The target is a bacterial EF-hand domain-containing protein.

Target sequence: MLNATTRTVFDVITDFLATEPSPQEIIDFYMPDDLQARLDELLDKNGEGEITFSEREELQEFLNADQMFSMLKTKMKLKLKRSADESE

Starting minibinder sequence: SPEQEEIERFVEEVAEEYGLTEDGAEYVRAIIRYLRRLGFSNEFAFMFIRKLLNRAEPENRNSALEAVAVRFGVAKPGDPEGAARALLQ

Every structure and outcome described here is predicted by computation, not measured.

## Trial 1: R71→K

What does R71→K, in the binder's fourth helix, do to the starting design?

The modelled interface improves. Arginine forms a salt bridge with target D15 and rests against A18. Lysine keeps the bridge, lies against T14 and D15, and adds a hydrogen bond to T14. The shorter side chain seems to place its charge better along this target helix. This variant becomes the baseline, the design on which further substitutions are made and judged.

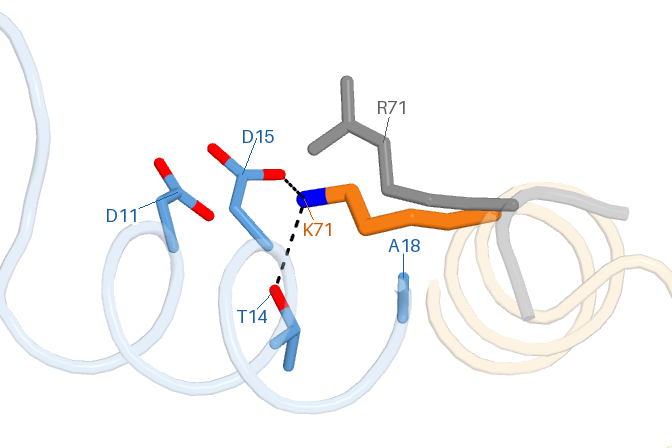
R71→K is shown with the old side chain in gray, the new one in orange, and target D11, T14, D15 and A18 in blue. Here and below, any dashes link polar atoms that lie close in one sampled model; the text follows the consensus of the predictions, so the two can differ.

## Trial 2: F72→I

How does the neighboring substitution F72→I fare?

The modelled interface deteriorates sharply. In the baseline, the binder's F72 ring covers target T14, L17 and A18; with isoleucine, the binder has no reliable placement. A smaller, β-branched side chain probably cannot span that patch.

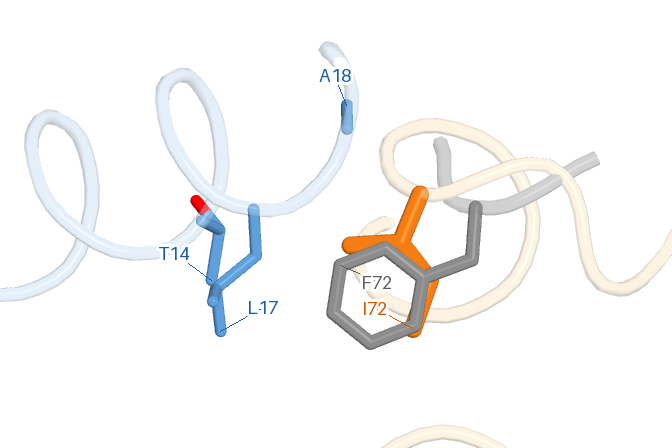
F72→I is shown beside target T14, L17 and A18.

## Trial 3: F72→L

And what of F72→L at the same binder position?

Again the modelled interface deteriorates greatly, and F72 stays. Leucine suits a helix better than isoleucine, yet the docking is still uncertain. This suggests that target T14, L17 and A18 call for the ring's broad, flat shape as well as its hydrophobicity.

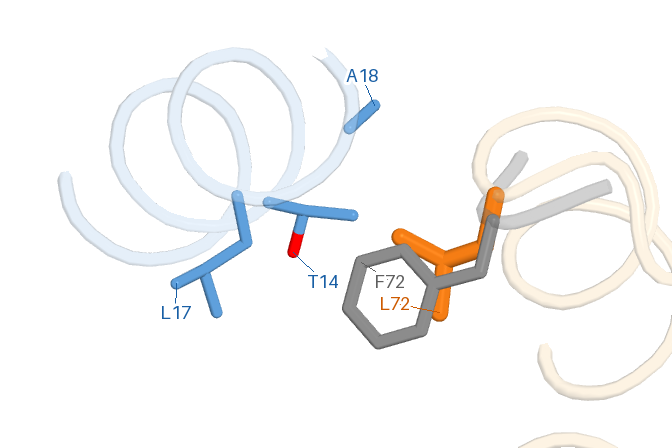
F72→L appears with target T14, L17 and A18.

## Trial 4: F48→A

What follows from F48→A in the binder's third helix?

A large deterioration of the modelled interface follows. F48 lies against target F10 and T14, and without its ring no dependable arrangement is predicted. Alanine's methyl group likely leaves a hollow in the hydrophobic contact surface.

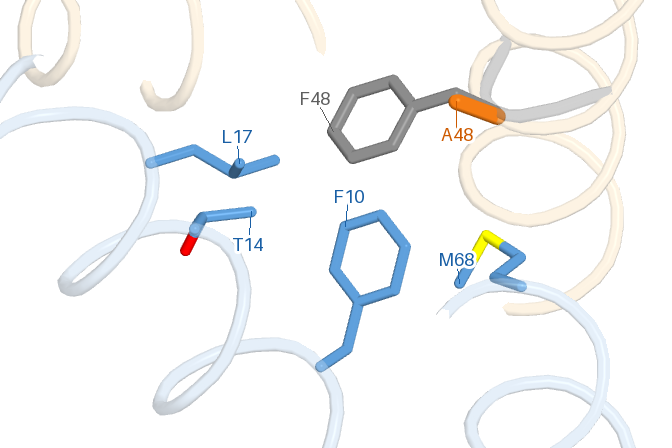
The F48→A variant is laid onto the baseline's pose, with target F10, T14, L17 and M68.

## Trial 5: F48→P

How does the binder respond to F48→P?

Its modelled interface deteriorates, so F48 is kept. The binder docks differently, with proline only grazing target D40, where phenylalanine meets F10 and T14. Proline removes the ring and tends to disrupt helices, and either effect could account for the move.

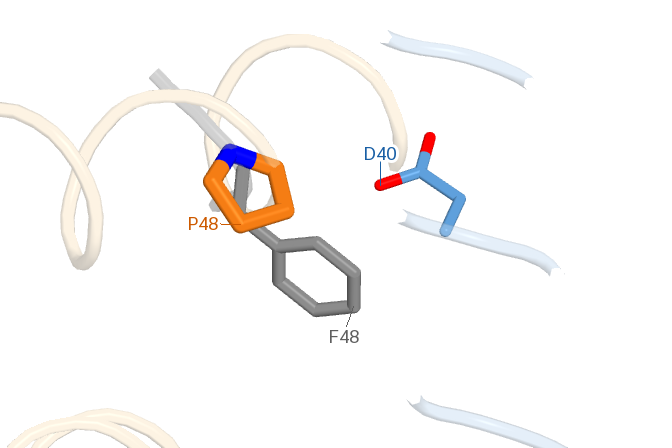
F48→P is shown near target D40, with the old binder laid onto the new pose.

## Trial 6: V68→A

What is the effect of V68→A in the binder's fourth helix?

The modelled interface deteriorates, and valine stays. V68 only brushes target F10 and T14, yet alanine leaves the binder's placement in doubt. Such light contacts do not explain the result well; valine may also brace nearby binder side chains.

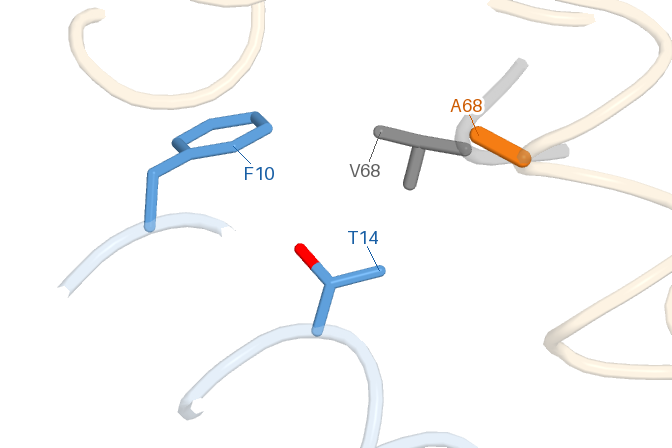
V68→A is shown next to target F10 and T14.

## Trial 7: K71→M

What happens with K71→M in the same helix?

This trial brings a steep deterioration in the modelled interface. Methionine is close to lysine in size, but cannot reproduce its salt bridge to target D15 or donate its hydrogen bond to T14, and no trustworthy docking emerges. Since arginine and lysine both pair with D15, positive charge appears to be what matters. K71 is retained.

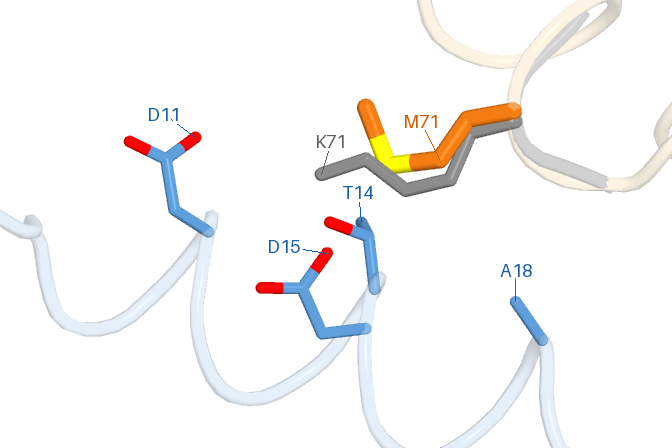
The K71→M variant is laid onto the baseline's pose, with target D11, T14, D15 and A18.

## Trial 8: S41→Y

Where does S41→Y, in the loop before the binder's third helix, leave the design?

The modelled interface is essentially unchanged. Serine hardly reaches target K75, while tyrosine leans against it. That added contact apparently offers little net benefit, and the baseline keeps S41.

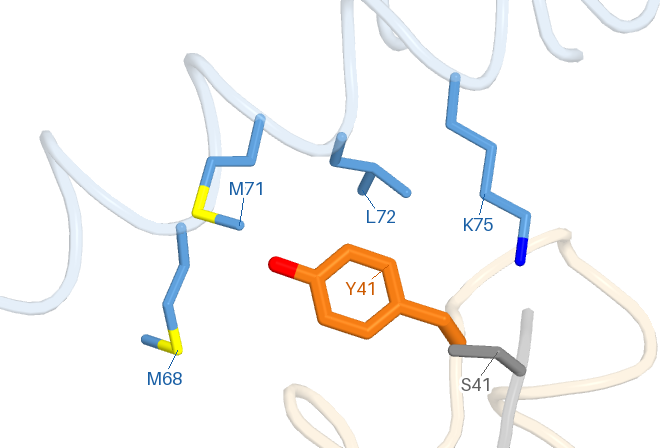
S41→Y appears with target M68, M71, L72 and K75.

## Trial 9: K51→M

What comes of K51→M in the binder's third helix?

Here the modelled interface improves. In the baseline, lysine lies against target N64 and M68 without a salt bridge. Methionine contacts N64 and F10, and the binder's F48 gains contact with target L17. A flexible nonpolar side chain plausibly suits the surroundings of F10 better than a charge with no partner on the target. M51 joins K71 in the baseline.

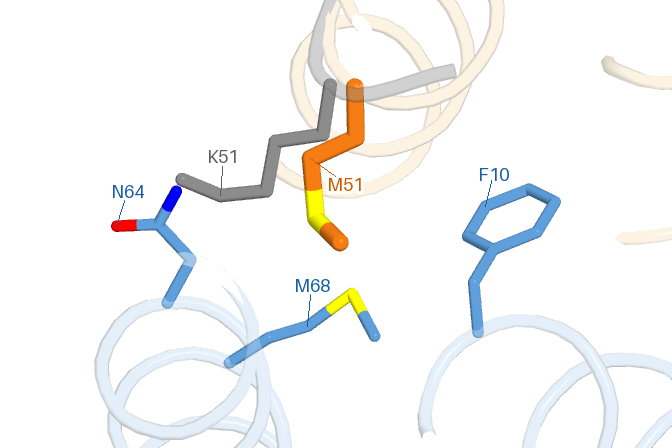
K51→M is shown among target F10, N64 and M68.

## Trial 10: R55→V

How does R55→V, a turn further along that helix, compare?

With valine, the modelled interface deteriorates. The binder's R55 donates a hydrogen bond to target T8, rests on F10 and forms a salt bridge with E61. Valine merely touches E61, and a new contact between binder F48 and target M68 does not appear to repay the lost reach and charge. R55 remains.

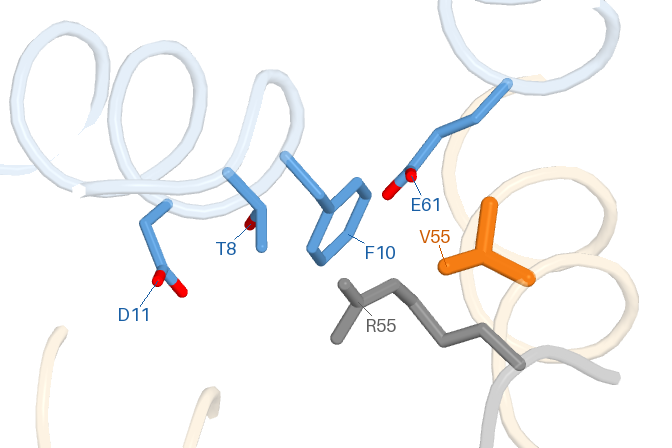
R55→V is shown with target T8, F10, D11 and E61.

## Trial 11: F72→R

What does F72→R do in the binder's fourth helix?

It makes the modelled interface deteriorate severely. The ring's contacts with target T14, L17 and A18 vanish as the binder takes another position. There arginine forms salt bridges with target D40 and D44, hydrogen-bonds to the D40 backbone and touches L43. These attractive-looking pairings belong to a much poorer arrangement overall, so F72 is kept.

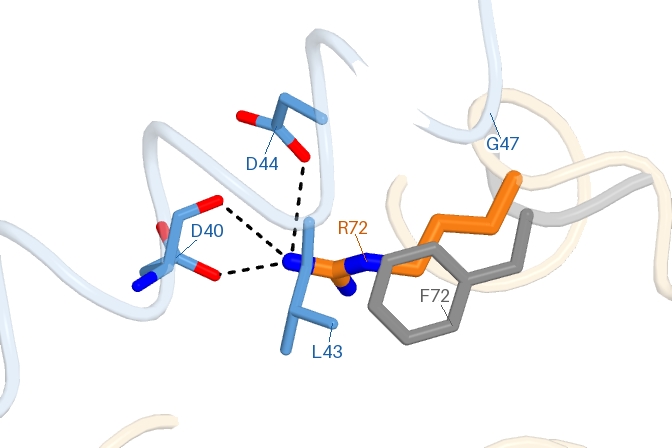
F72→R is shown with target D40, L43, D44 and G47, with the old binder laid onto the new pose.

## Trial 12: F44→L

How does F44→L, early in the binder's third helix, turn out?

The modelled interface improves greatly. Phenylalanine contacts target M71 and K75, whereas leucine settles against the nonpolar group of M68, M71 and L72. Nearby, the binder's G39 backbone gains a hydrogen bond to target K75, binder S41 meets the same lysine, and binder E43 meets target M71. The smaller side chain probably fits this patch better and lets the adjoining loop draw closer. L44 enters the baseline.

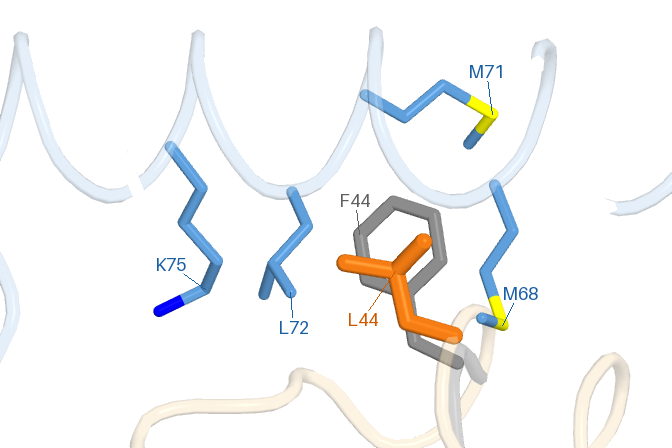
F44→L appears beside target M68, M71, L72 and K75.

## Trial 13: R55→F

What results from R55→F in the third helix of this baseline?

The modelled interface deteriorates. The ring touches target T8 and E61 but loses arginine's hydrogen bond, salt bridge and contact with F10. Elsewhere, binder M51 gains target M68, while binder G39 loses its hydrogen bond to target K75. Both a small and a large nonpolar replacement fall short, which points to arginine's polar interactions, and R55 stays.

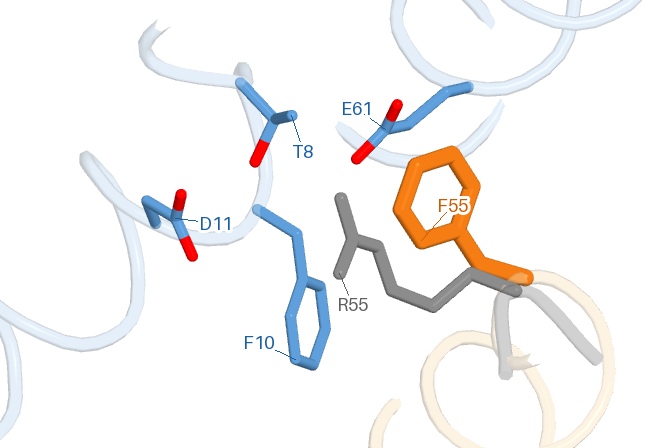
R55→F is shown with target T8, F10, D11 and E61.

## Trial 14: R37→N

How does the design take R37→N in the binder's second helix?

The modelled interface holds about level. Arginine's salt bridge to target E20 disappears, and asparagine finds no lasting partner on the target, while binder Y34 gains a hydrogen bond to the backbone of target A18. The bridge may contribute little, or the new bond may offset its loss. The baseline keeps R37.

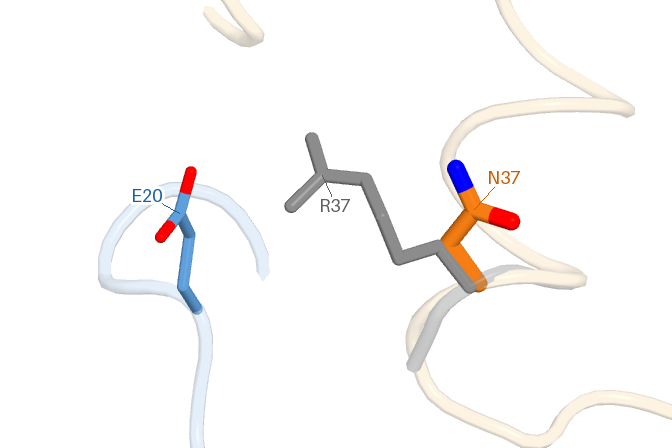
R37→N is shown near target E20.

## Trial 15: L52→V

What about L52→V in the binder's third helix?

The modelled interface comes out much the same. Both side chains touch target F10. Binder M51 trades target A65 for M68, binder F48 loses target F10, and binder R55 loses its hydrogen bond to target T8. A smaller aliphatic residue seems tolerable despite this shuffling, but it is not carried forward.

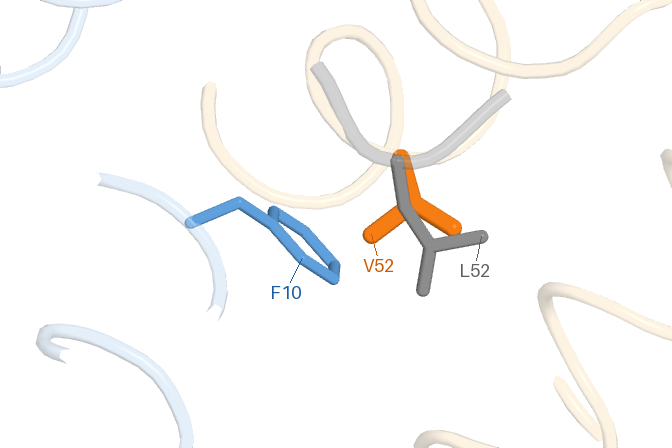
L52→V appears next to target F10.

## Trial 16: L44→I

What does L44→I do in that same helix?

It leaves the modelled interface about as good as before. Isoleucine meets target M68, M71 and L72 just as leucine does, suggesting that size and aliphatic character count for more here than the position of the branch. L44 is retained.

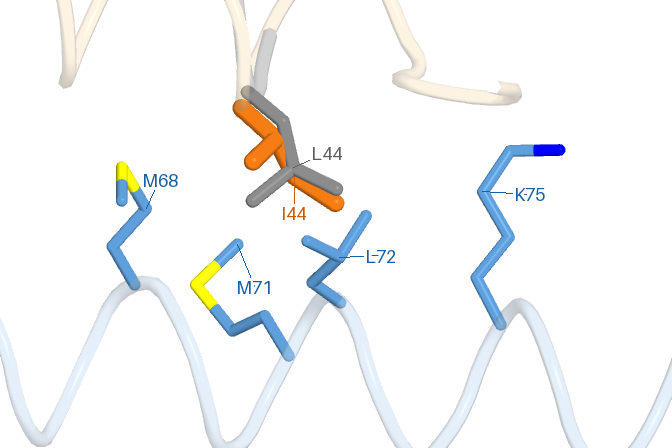
L44→I is shown with target M68, M71, L72 and K75.

## Trial 17: M51→K

How does M51→K fare now that the binder carries L44?

The modelled interface deteriorates, so M51 stays. Methionine contacts target F10, N64 and A65; lysine keeps N64 and adds a hydrogen bond to Q67. Binder Y34 gains a hydrogen bond to the backbone of target A18, but binder G39 and S41 lose target K75, and binder E43 loses target M71. Methionine thus leads in both backgrounds, probably because of its nonpolar contact with F10.

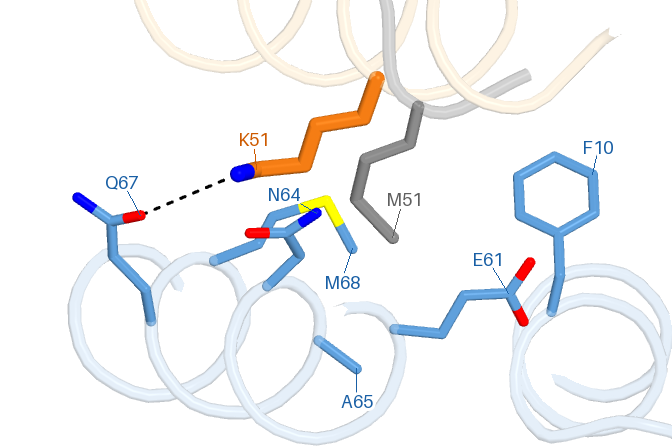
M51→K is shown among target F10, E61, N64, A65, Q67 and M68.

## The best design and the target's preferences

Which design ranks highest?

It carries R71→K, K51→M and F44→L. Its modelled interface is greatly improved over the start and is predicted with confidence.

Final sequence: SPEQEEIERFVEEVAEEYGLTEDGAEYVRAIIRYLRRLGFSNELAFMFIRMLLNRAEPENRNSALEAVAVKFGVAKPGDPEGAARALLQ

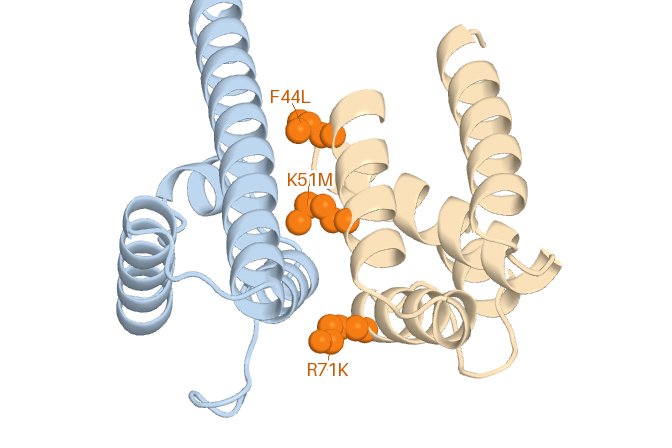
The whole final complex shows the target in pale blue, the binder in pale orange, and the side chains that differ from the start as orange spheres.

What does this target want from a binder?

The predictions favor a hydrophobic center with particular shapes. Phenylalanine is preferred at binder position 72, over target T14, L17 and A18, and at 48, against target F10, L17 and M68. Position 44 does better with leucine or isoleucine, facing target M68, M71 and L72, and position 51 with methionine beside target F10. Valine is preferred to alanine at binder position 68.

Around that center, the predictions favor positive charges with acidic partners: binder K71 for target D15, and binder R55 for target E61. Binder positions 37, 41 and 52 each tolerate the one alternative tried. The changes they disfavor are removing the rings at 48 and 72, making 55 or 71 nonpolar, and placing phenylalanine at 44 or lysine at 51.